# Side-chain replacements in a nanobody designed against a C40 family peptidase

The target is a C40 family peptidase from Eggerthellaceae.

Target sequence: MPPSGSVVDFARSQIGVPYEWGGSTPNVGLDCSGLTSWCWQQATGIWIGRTDGAQYSSARWRGPLSEAQPGDVLWTSGHVGICTSAGGGSYIHAPQPGQTVCESSWPQFVCALRW

Starting nanobody (VHH), numbered sequentially: QVQLVESGGGSAQPGGSLRLSCAVSGSTGVLYFIGWFRQAPGKQRELVARIFPDGKSINYADSVKGRFTISRDNGWNTVYLQSNSLKPEDSAVYYCNVVMRPPNQPLYDQYWGQGTQVTVSS

Backbone model:
């Protein structure tokens, strides 16, 4: 466990963990929504859903990237990540098979989700 | 440029010990953690141990708890993995890794060594 308990801290602790399709096991293998759900559960106690679609449907707030804050889930259909900067310009995600959890600024998300 | 060099790998019998070292150079940014991962043939790389900059927060894989100890020198120039009570299942290439934010950059990056082989006879 990281020394502090923010959603972003938990996401950073997973940088380097391999992407695993269907993976929800921290430190071993994670897919995109496995990472986001684990981080939110650890930091807040809130279960946000296992899949990107479930997370979208359960979110208590959905808004434009311009209103994104660190810790929000950034969402597009088929992919999610943990916002690391206000405005959604950077995020931590489990990108795809053959890669590891990493921080990125590549624009791909369309909205932010929060609980 | 961050550079990581592992050493201390080799062969051991079951129940034996090895001490792995990771020499860290060129790191001038904000450290988030230093750790050890391992990869056995046909398996994904997995976390073994990591230590955070407070020097107190440490994570171990369940499979190595009580047998392996991560530590570092005072300057964070060398990180160690003391690997006791070795089992054939511990055979893998062990990689040192650093997660840090380089100076004048907004994103955290990951850096990896070339790896050191550990082989425990069956």
């Amino acid at each position: 466990m990281p020394p502090s308990g923010s959603v972003v801290d938990f996401a950073r602790s997973q940088i380097g963990v391999p992407y695993e399709w269907g993976g929800s096991t921290p430190n071993v293998g994670l897919d995109c929504s496995g990472l986001t759900s684990w981080c939110w559960q650890q930091a807040t106690g809130i279960w946000i859903g296992r899949t990107d679609g479930a997370q979208y449907s359960s979110a208590r707030w959905r808004g434009p990237l311009s209103e994104a804050q660190p810790g929000d889930v950034l969402w597009t259909s088929g992919h999610v990540g943990i916002c690391t900067s206000a405005g959604g310009g950077s995020y931590i995600h489990a990108p795809q098979p053959g890669q590891t959890v990493c921080e990125s600024s590549w624009p791909q998300f369309v909205c932010a989700l929060r609980w | 440029q961050v550079q990581l060099v592992e050493s201390g790998g080799g062969s051991a019998q079951p129940g034996g010990s090895l001490r792995l070292s990771c020499a860290v150079s060129g790191s001038t940014g904000v450290l988030y953690f230093i750790g050890w991962f391992r990869q056995a043939p046909g398996k994904q790389r997995e976390l073994v141990a990591r230590i955070f900059p407070d020097g107190k927060s440490i994570n171990y894989a369940d499979s190595v708890k009580g047998r392996f100890t991560i530590s570092r020198d005072n300057g964070w120039n060398t990180v160690y993995l003391q690997s006791n009570s070795l089992k054939p299942e511990d055979s893998a290439v062990y990689y040192c890794n650093v997660v840090m934010r380089p100076p004048n950059q907004p994103l955290y990056d990951q850096y990896w060594g070339q790896g050191t082989q550990v082989t425990v006879s069956s």

All structures and binding effects described here are computational predictions, not experimental measurements.

## Step 1. Y32F/F52I/Q110L

In the starting binder, Y32 (CDR1) hydrogen-bonds to the backbone of target D9 and lies against R12 and S13. F52 (CDR2) covers target M1, P2 and P3, while Q110 (CDR3) touches target I15 and hydrogen-bonds to T100 and the V101 backbone.

The variant ranks far lower, and the starting sequence remains the working design. No reliable binding mode emerges. Removing the hydrogen-bonding groups at both 32 and 110 may contribute, but the three effects cannot be separated.

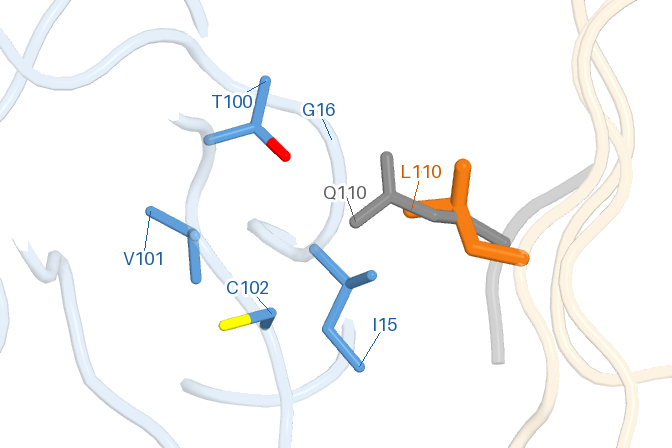
Q110L overlaid on the earlier pose near target I15, T100 and V101, with the old side chain gray, the new one orange and target residues blue. Throughout, dashed lines are the polar contacts of just the one model drawn; the text follows the consensus of the predictions, so the two can differ.

## Step 2. Y32S/L107F

Binder Y32 again gives up its ring beside target D9, R12 and S13, while L107 (CDR3), which rests against target E103 and S104, becomes aromatic.

The pair is predicted to be strongly deleterious, and its placement is uncertain. Serine may be too short to cover R12, or phenylalanine too bulky for the target strand.

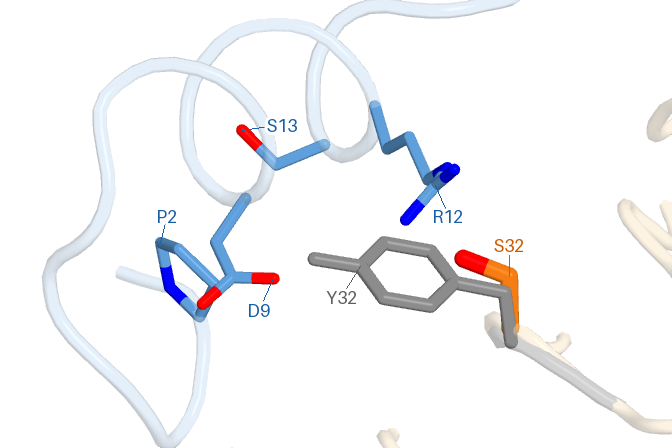
Y32S overlaid on the earlier pose, with target D9, R12 and S13.

## Step 3. Y32F/F33A/G55L

These replacements remove the hydroxyl of binder Y32, which is bonded to the target D9 backbone, and the ring of F33 (CDR1), which touches target S13. G55 (CDR2) has no stable contact.

The result is a large predicted gain, and the variant becomes the working design. F32 still lies against target R12 and S13 without the hydrogen bond, A33 makes no lasting contact, and L55 reaches target P2. Binder R50 gains a hydrogen bond to the target I15 backbone and F52 now meets S13. R50 loses its packing against S13, and both R50 and L47 lose hydrogen bonds to target N27.

Alanine may leave room for CDR2 to settle against the target, while leucine adds a nonpolar contact with proline. No replacement can be credited alone, and Y32F also appears in step 1.

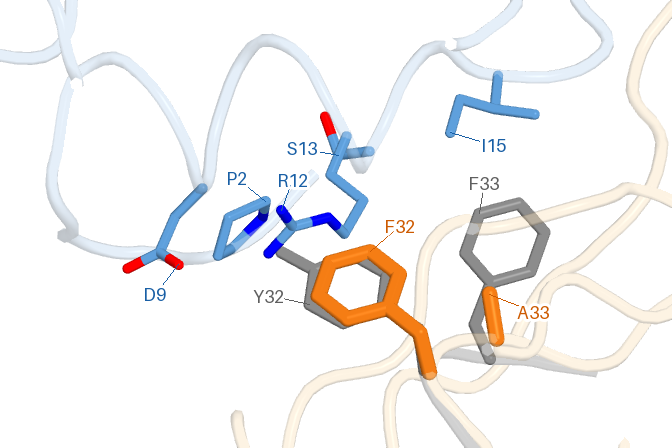
Y32F and F33A with target P2, D9, R12, S13 and I15.

## Step 4. R50Y/F52L

Both positions lie in CDR2, where R50 hydrogen-bonds to the backbone of target S13 and I15, and F52 sits against S13.

This variant ranks much worse and cannot be placed with confidence. Tyrosine is unlikely to reproduce the way arginine donates hydrogen bonds to two backbone carbonyls, although the smaller side chain at 52 may also matter.

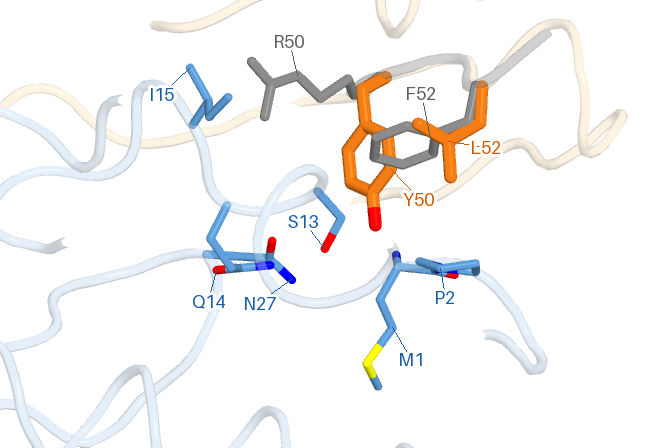
R50Y and F52L overlaid on the earlier pose, with target S13, Q14, I15 and N27.

## Step 5. V99L/P106I/Y108N

All three replacements fall in CDR3. V99 contacts target I15, P106 only grazes target E103, and Y108 lies along target R12 while its backbone hydrogen-bonds to E103.

A large predicted loss follows, with no dependable model of the complex. Asparagine could keep the backbone bond but offers R12 no aromatic face, and removing the proline may loosen the loop.

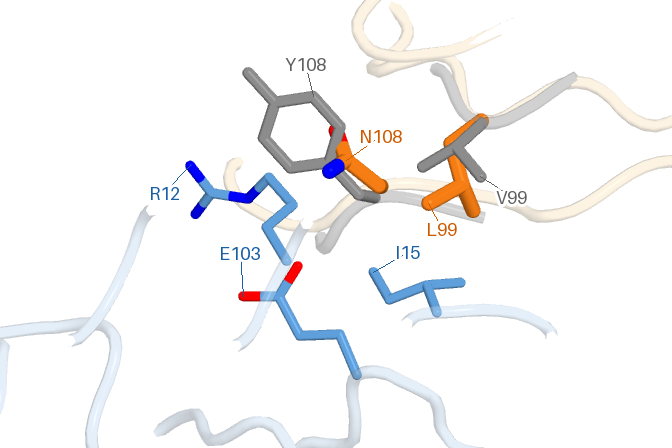
Y108N and V99L overlaid on the earlier pose, with target R12, I15 and E103.

## Step 6. F32M/L107R

Binder F32, against target R12 and S13, and L107, against target E103 and S104, both receive long, flexible side chains.

The variant underperforms heavily in silico, and its binding mode is unresolved. Arginine could in principle pair with E103, but any such benefit may be outweighed by the loss of compact nonpolar surfaces at both positions.

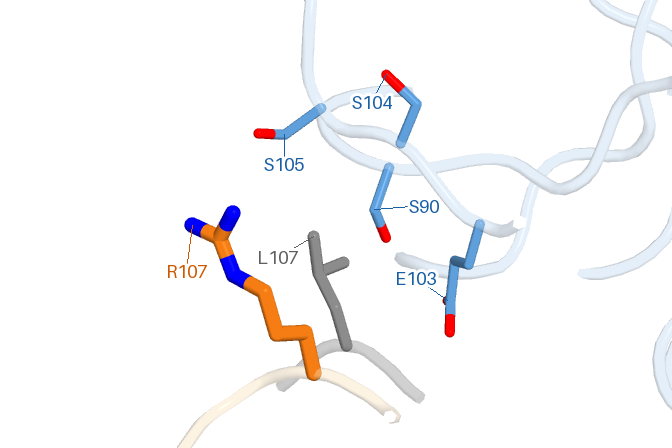
L107R overlaid on the earlier pose, with target S90, E103, S104 and S105.

## Step 7. R50T/P106K/Q110H

Binder R50 bonds to the backbone of target S13 and I15, Q110 bonds to target T100 and V101, and P106 just brushes target E103.

Together the replacements rank far below the working design and yield no trustworthy pose. Threonine probably cannot span the distance that arginine does, and histidine, though polar, may not match the geometry of the glutamine amide.

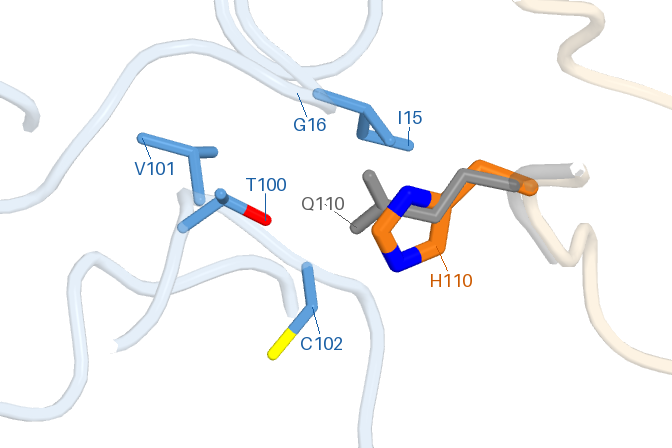
Q110H overlaid on the earlier pose, with target I15, T100 and V101.

## Step 8. F32Y/R50K/L55F

Binder F32, beside target R12 and S13, reverts to tyrosine. R50, bonded to the target S13 and I15 backbone, becomes lysine, and L55, on target P2, becomes aromatic.

Although the changes are conservative, they are predicted to be highly deleterious, and the interface is no longer well defined. Since the starting design accommodates Y32, suspicion falls more on the other two. Lysine keeps the charge but lacks the forked guanidinium group that can bridge two carbonyls.

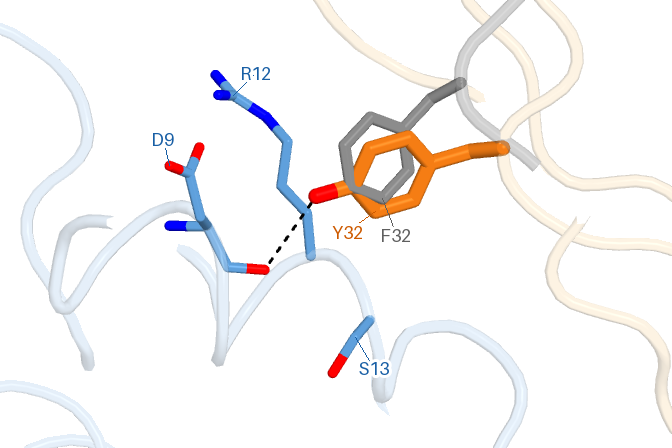
F32Y with target D9, R12 and S13.

## Step 9. F32W/R50W/L55V

Tryptophan replaces both binder F32, next to target R12 and S13, and R50, the partner of the target S13 and I15 backbone. L55, which touches target P2, is shortened.

The variant ranks far lower, without a credible docked arrangement. Two indole rings may crowd the area around S13, and R50's paired hydrogen bonds are probably lost.

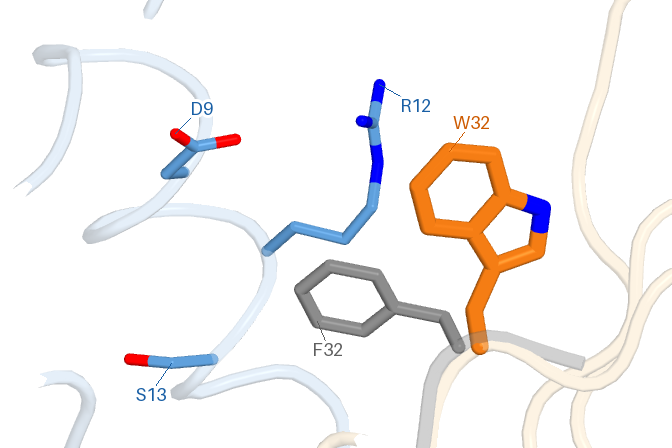
F32W overlaid on the earlier pose, with target D9, R12 and S13.

## Step 10. P102L/L107I

In CDR3, P102 has no persistent target contact, whereas L107 lies against target E103 and S104.

This pair outperforms the working design in silico and is carried forward. I107 touches the same two target residues and L102 stays off the interface, so the contacts do not explain the gain. The β-branched isoleucine may favor an extended backbone beside the target strand, or removing the proline may relax the loop.

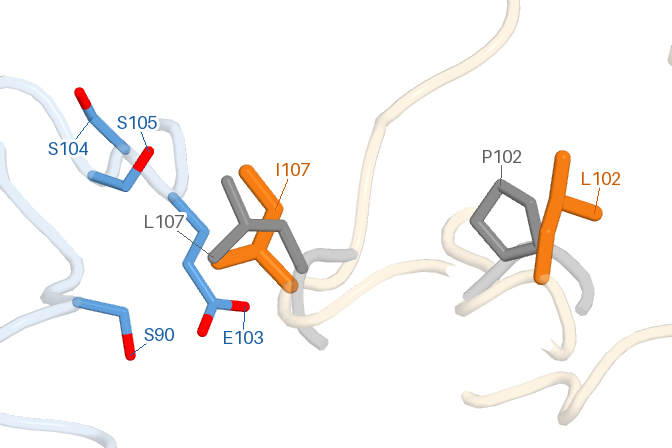
L107I and P102L with target S90, E103, S104 and S105.

## Step 11. F32L/Q110K

In the new working design, F32 contacts target R12. Q110 still touches target I15 and hydrogen-bonds to T100 and the V101 backbone.

The replacements bring a large predicted loss and leave the binder's position in doubt. Leucine lacks a flat face for R12, and lysine, unlike glutamine, can only donate hydrogen bonds and brings a charge next to I15. Either could be responsible.

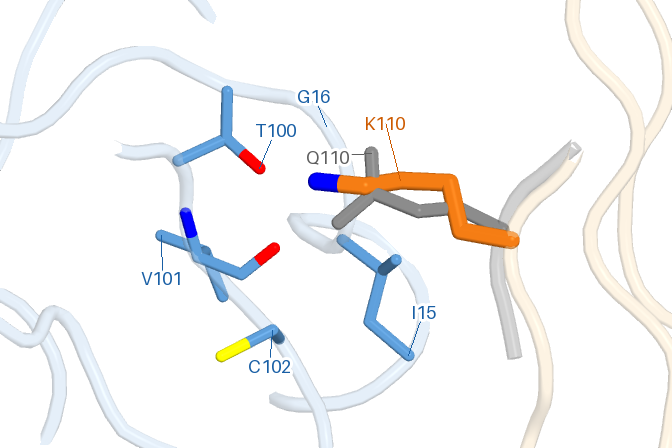
Q110K overlaid on the earlier pose, with target I15, T100 and V101.

## Step 12. F52I/V99L

Binder F52 rests on target S13, and V99 on target I15.

The variant ranks much worse. I52 keeps the S13 contact, L99 touches target R12 as well as I15, and binder N59 gains a contact with target N27. However, L55 leaves target P2, and N59 loses both its packing and its hydrogen bond with target M1. The longer leucine may nudge the binder enough to release the target's N-terminus, though F52I could also contribute.

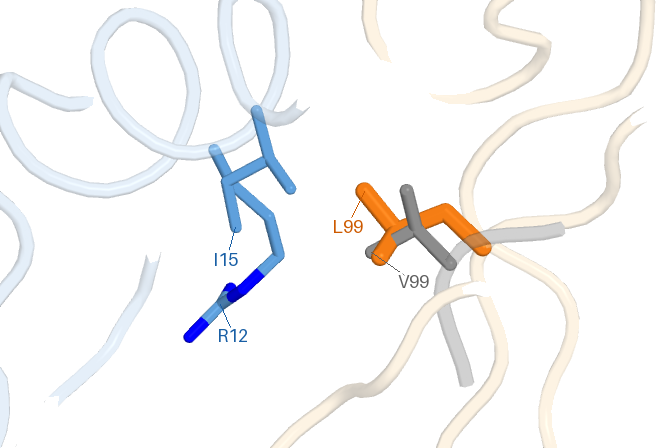
V99L with target R12 and I15.

## Step 13. A33F/S57T/V99L

Binder A33, which has no steady partner, reverts to phenylalanine. S57 (CDR2), against target P3, and V99, against target I15, each grow by one carbon.

The combination is predicted to be strongly deleterious, and no pose is well supported. Added bulk at all three positions may overfill a closely fitting interface.

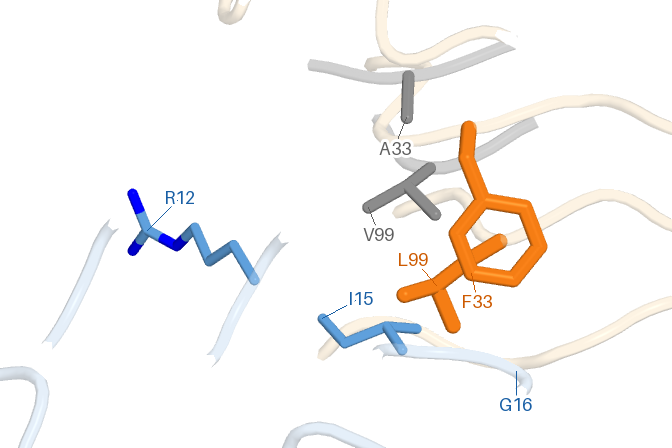
V99L and A33F with target R12, I15 and G16.

## Step 14. L31P/V99L/Q110L

Binder L31 (CDR1) makes no stable contact. V99 and Q110 both touch target I15, and Q110 also bonds to target T100 and V101.

This variant ranks far lower, and the binder shifts on the target. P31 stays out of contact and L99 still meets I15, but L110 only skims I15 and G16 and cannot form the glutamine's hydrogen bonds. L55 and N59 again detach from target P2 and M1. As F52 is intact here, V99L is the likelier common cause of that detachment.

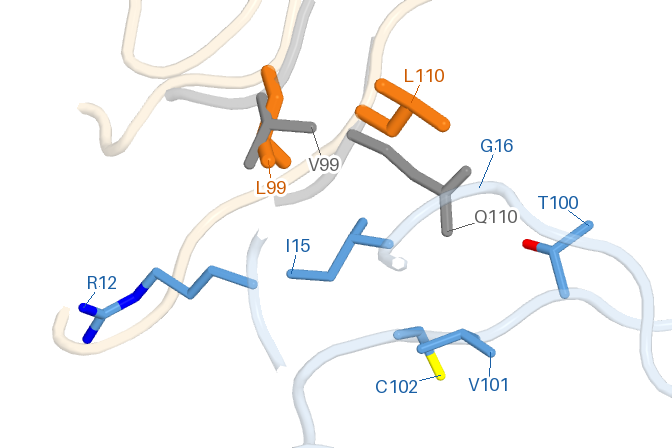
Q110L and V99L with target R12, I15, G16, T100 and V101.

## Step 15. G29F/V99L

A replacement at binder G29 (CDR1), which does not regularly touch the target, accompanies another at V99, next to target I15.

The pair underperforms by a wide margin in silico, and the modelled complex is unreliable. V99 is the only contact residue changed, which points toward leucine fitting poorly, although losing glycine could also distort CDR1.

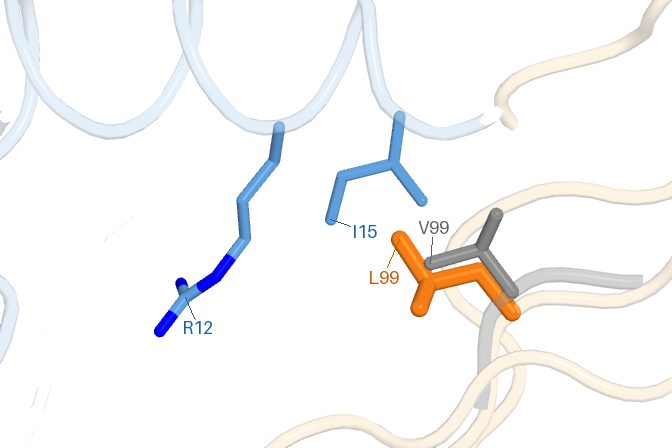
V99L with target R12 and I15.

## Step 16. F52I/V99L/Q110L

Aliphatic side chains replace binder F52 at target S13, V99 at target I15, and Q110 at target I15, T100 and V101.

The outcome is a large predicted loss with no convincing binding mode. Extra hydrophobic surface around I15 does not appear to compensate for removing the polar link to the target strand.

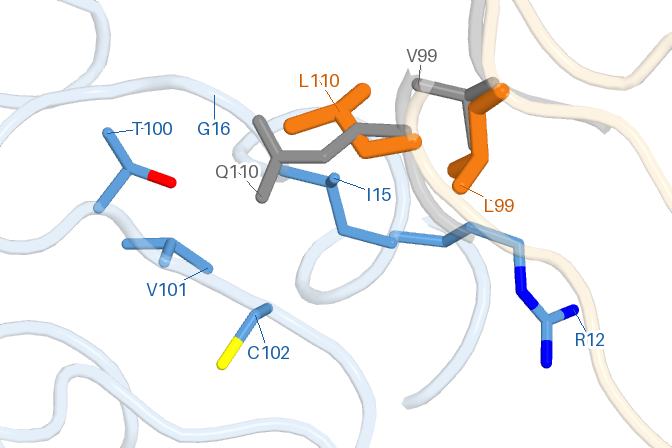
Q110L and V99L overlaid on the earlier pose, with target R12, I15, T100 and V101.

## Step 17. F52I/V99L/N104G

Binder F52, on target S13, and V99, on target I15, change together with N104, a CDR3 residue without a consistent contact.

The variant ranks far worse, leaving the working design unchanged. As in step 12, I52 meets target S13 and L99 meets R12 and I15, while L55 and N59 lose target P2 and M1. G104 makes no contact, and any flexibility it adds does not rescue the pair.

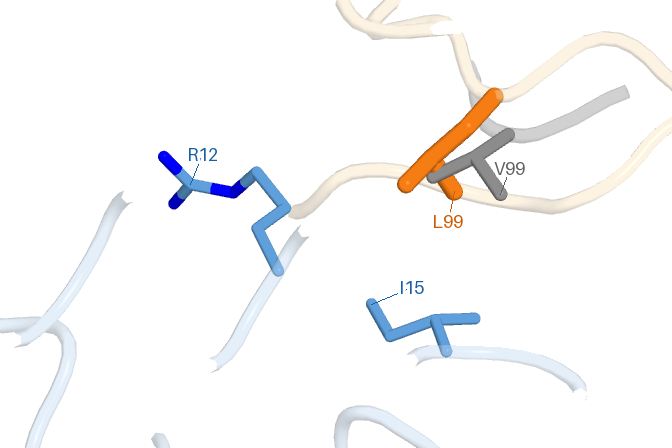
V99L with target R12 and I15.

## Final design and what the predictions favor

The best design comes from step 10 and carries Y32F/F33A/G55L/P102L/L107I. It ranks far above the starting nanobody, and its interface is predicted with confidence.

Final sequence: QVQLVESGGGSAQPGGSLRLSCAVSGSTGVLFAIGWFRQAPGKQRELVARIFPDLKSINYADSVKGRFTISRDNGWNTVYLQSNSLKPEDSAVYYCNVVMRLPNQPIYDQYWGQGTQVTVSS

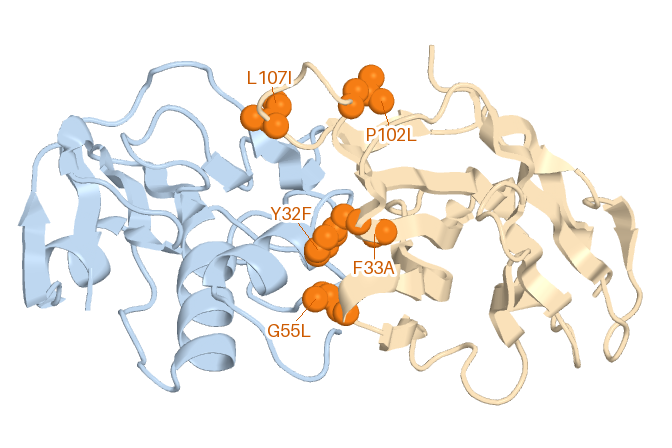
The final complex, with the target pale blue, the binder pale orange and side chains that differ from the start as orange spheres.

The predictions favor two polar anchors on the binder: R50, bonded to the backbone of target S13 and I15, and Q110, bonded to target T100 and V101. Aromatic rings suit binder positions 32 and 108 against target R12, and position 52 against S13. Compact branched side chains suit position 99 at target I15 and position 107 at E103 and S104.

At the edges, binder L55 touches target P2 and D9, S57 touches P3, and N59 hydrogen-bonds to M1 and N27. Framework residues F37, Q44 and L47 meet target G16, P18 and N27, respectively. The best design also has alanine at 33 and leucine at 102, neither in steady contact.

The predictions disfavor replacing R50 or Q110, lengthening V99 to leucine, removing the ring at 32 or 52, and placing a bulky or charged residue at 107. Every such variant ranks far lower, but each carries other replacements too, so these preferences are inferred from recurring patterns.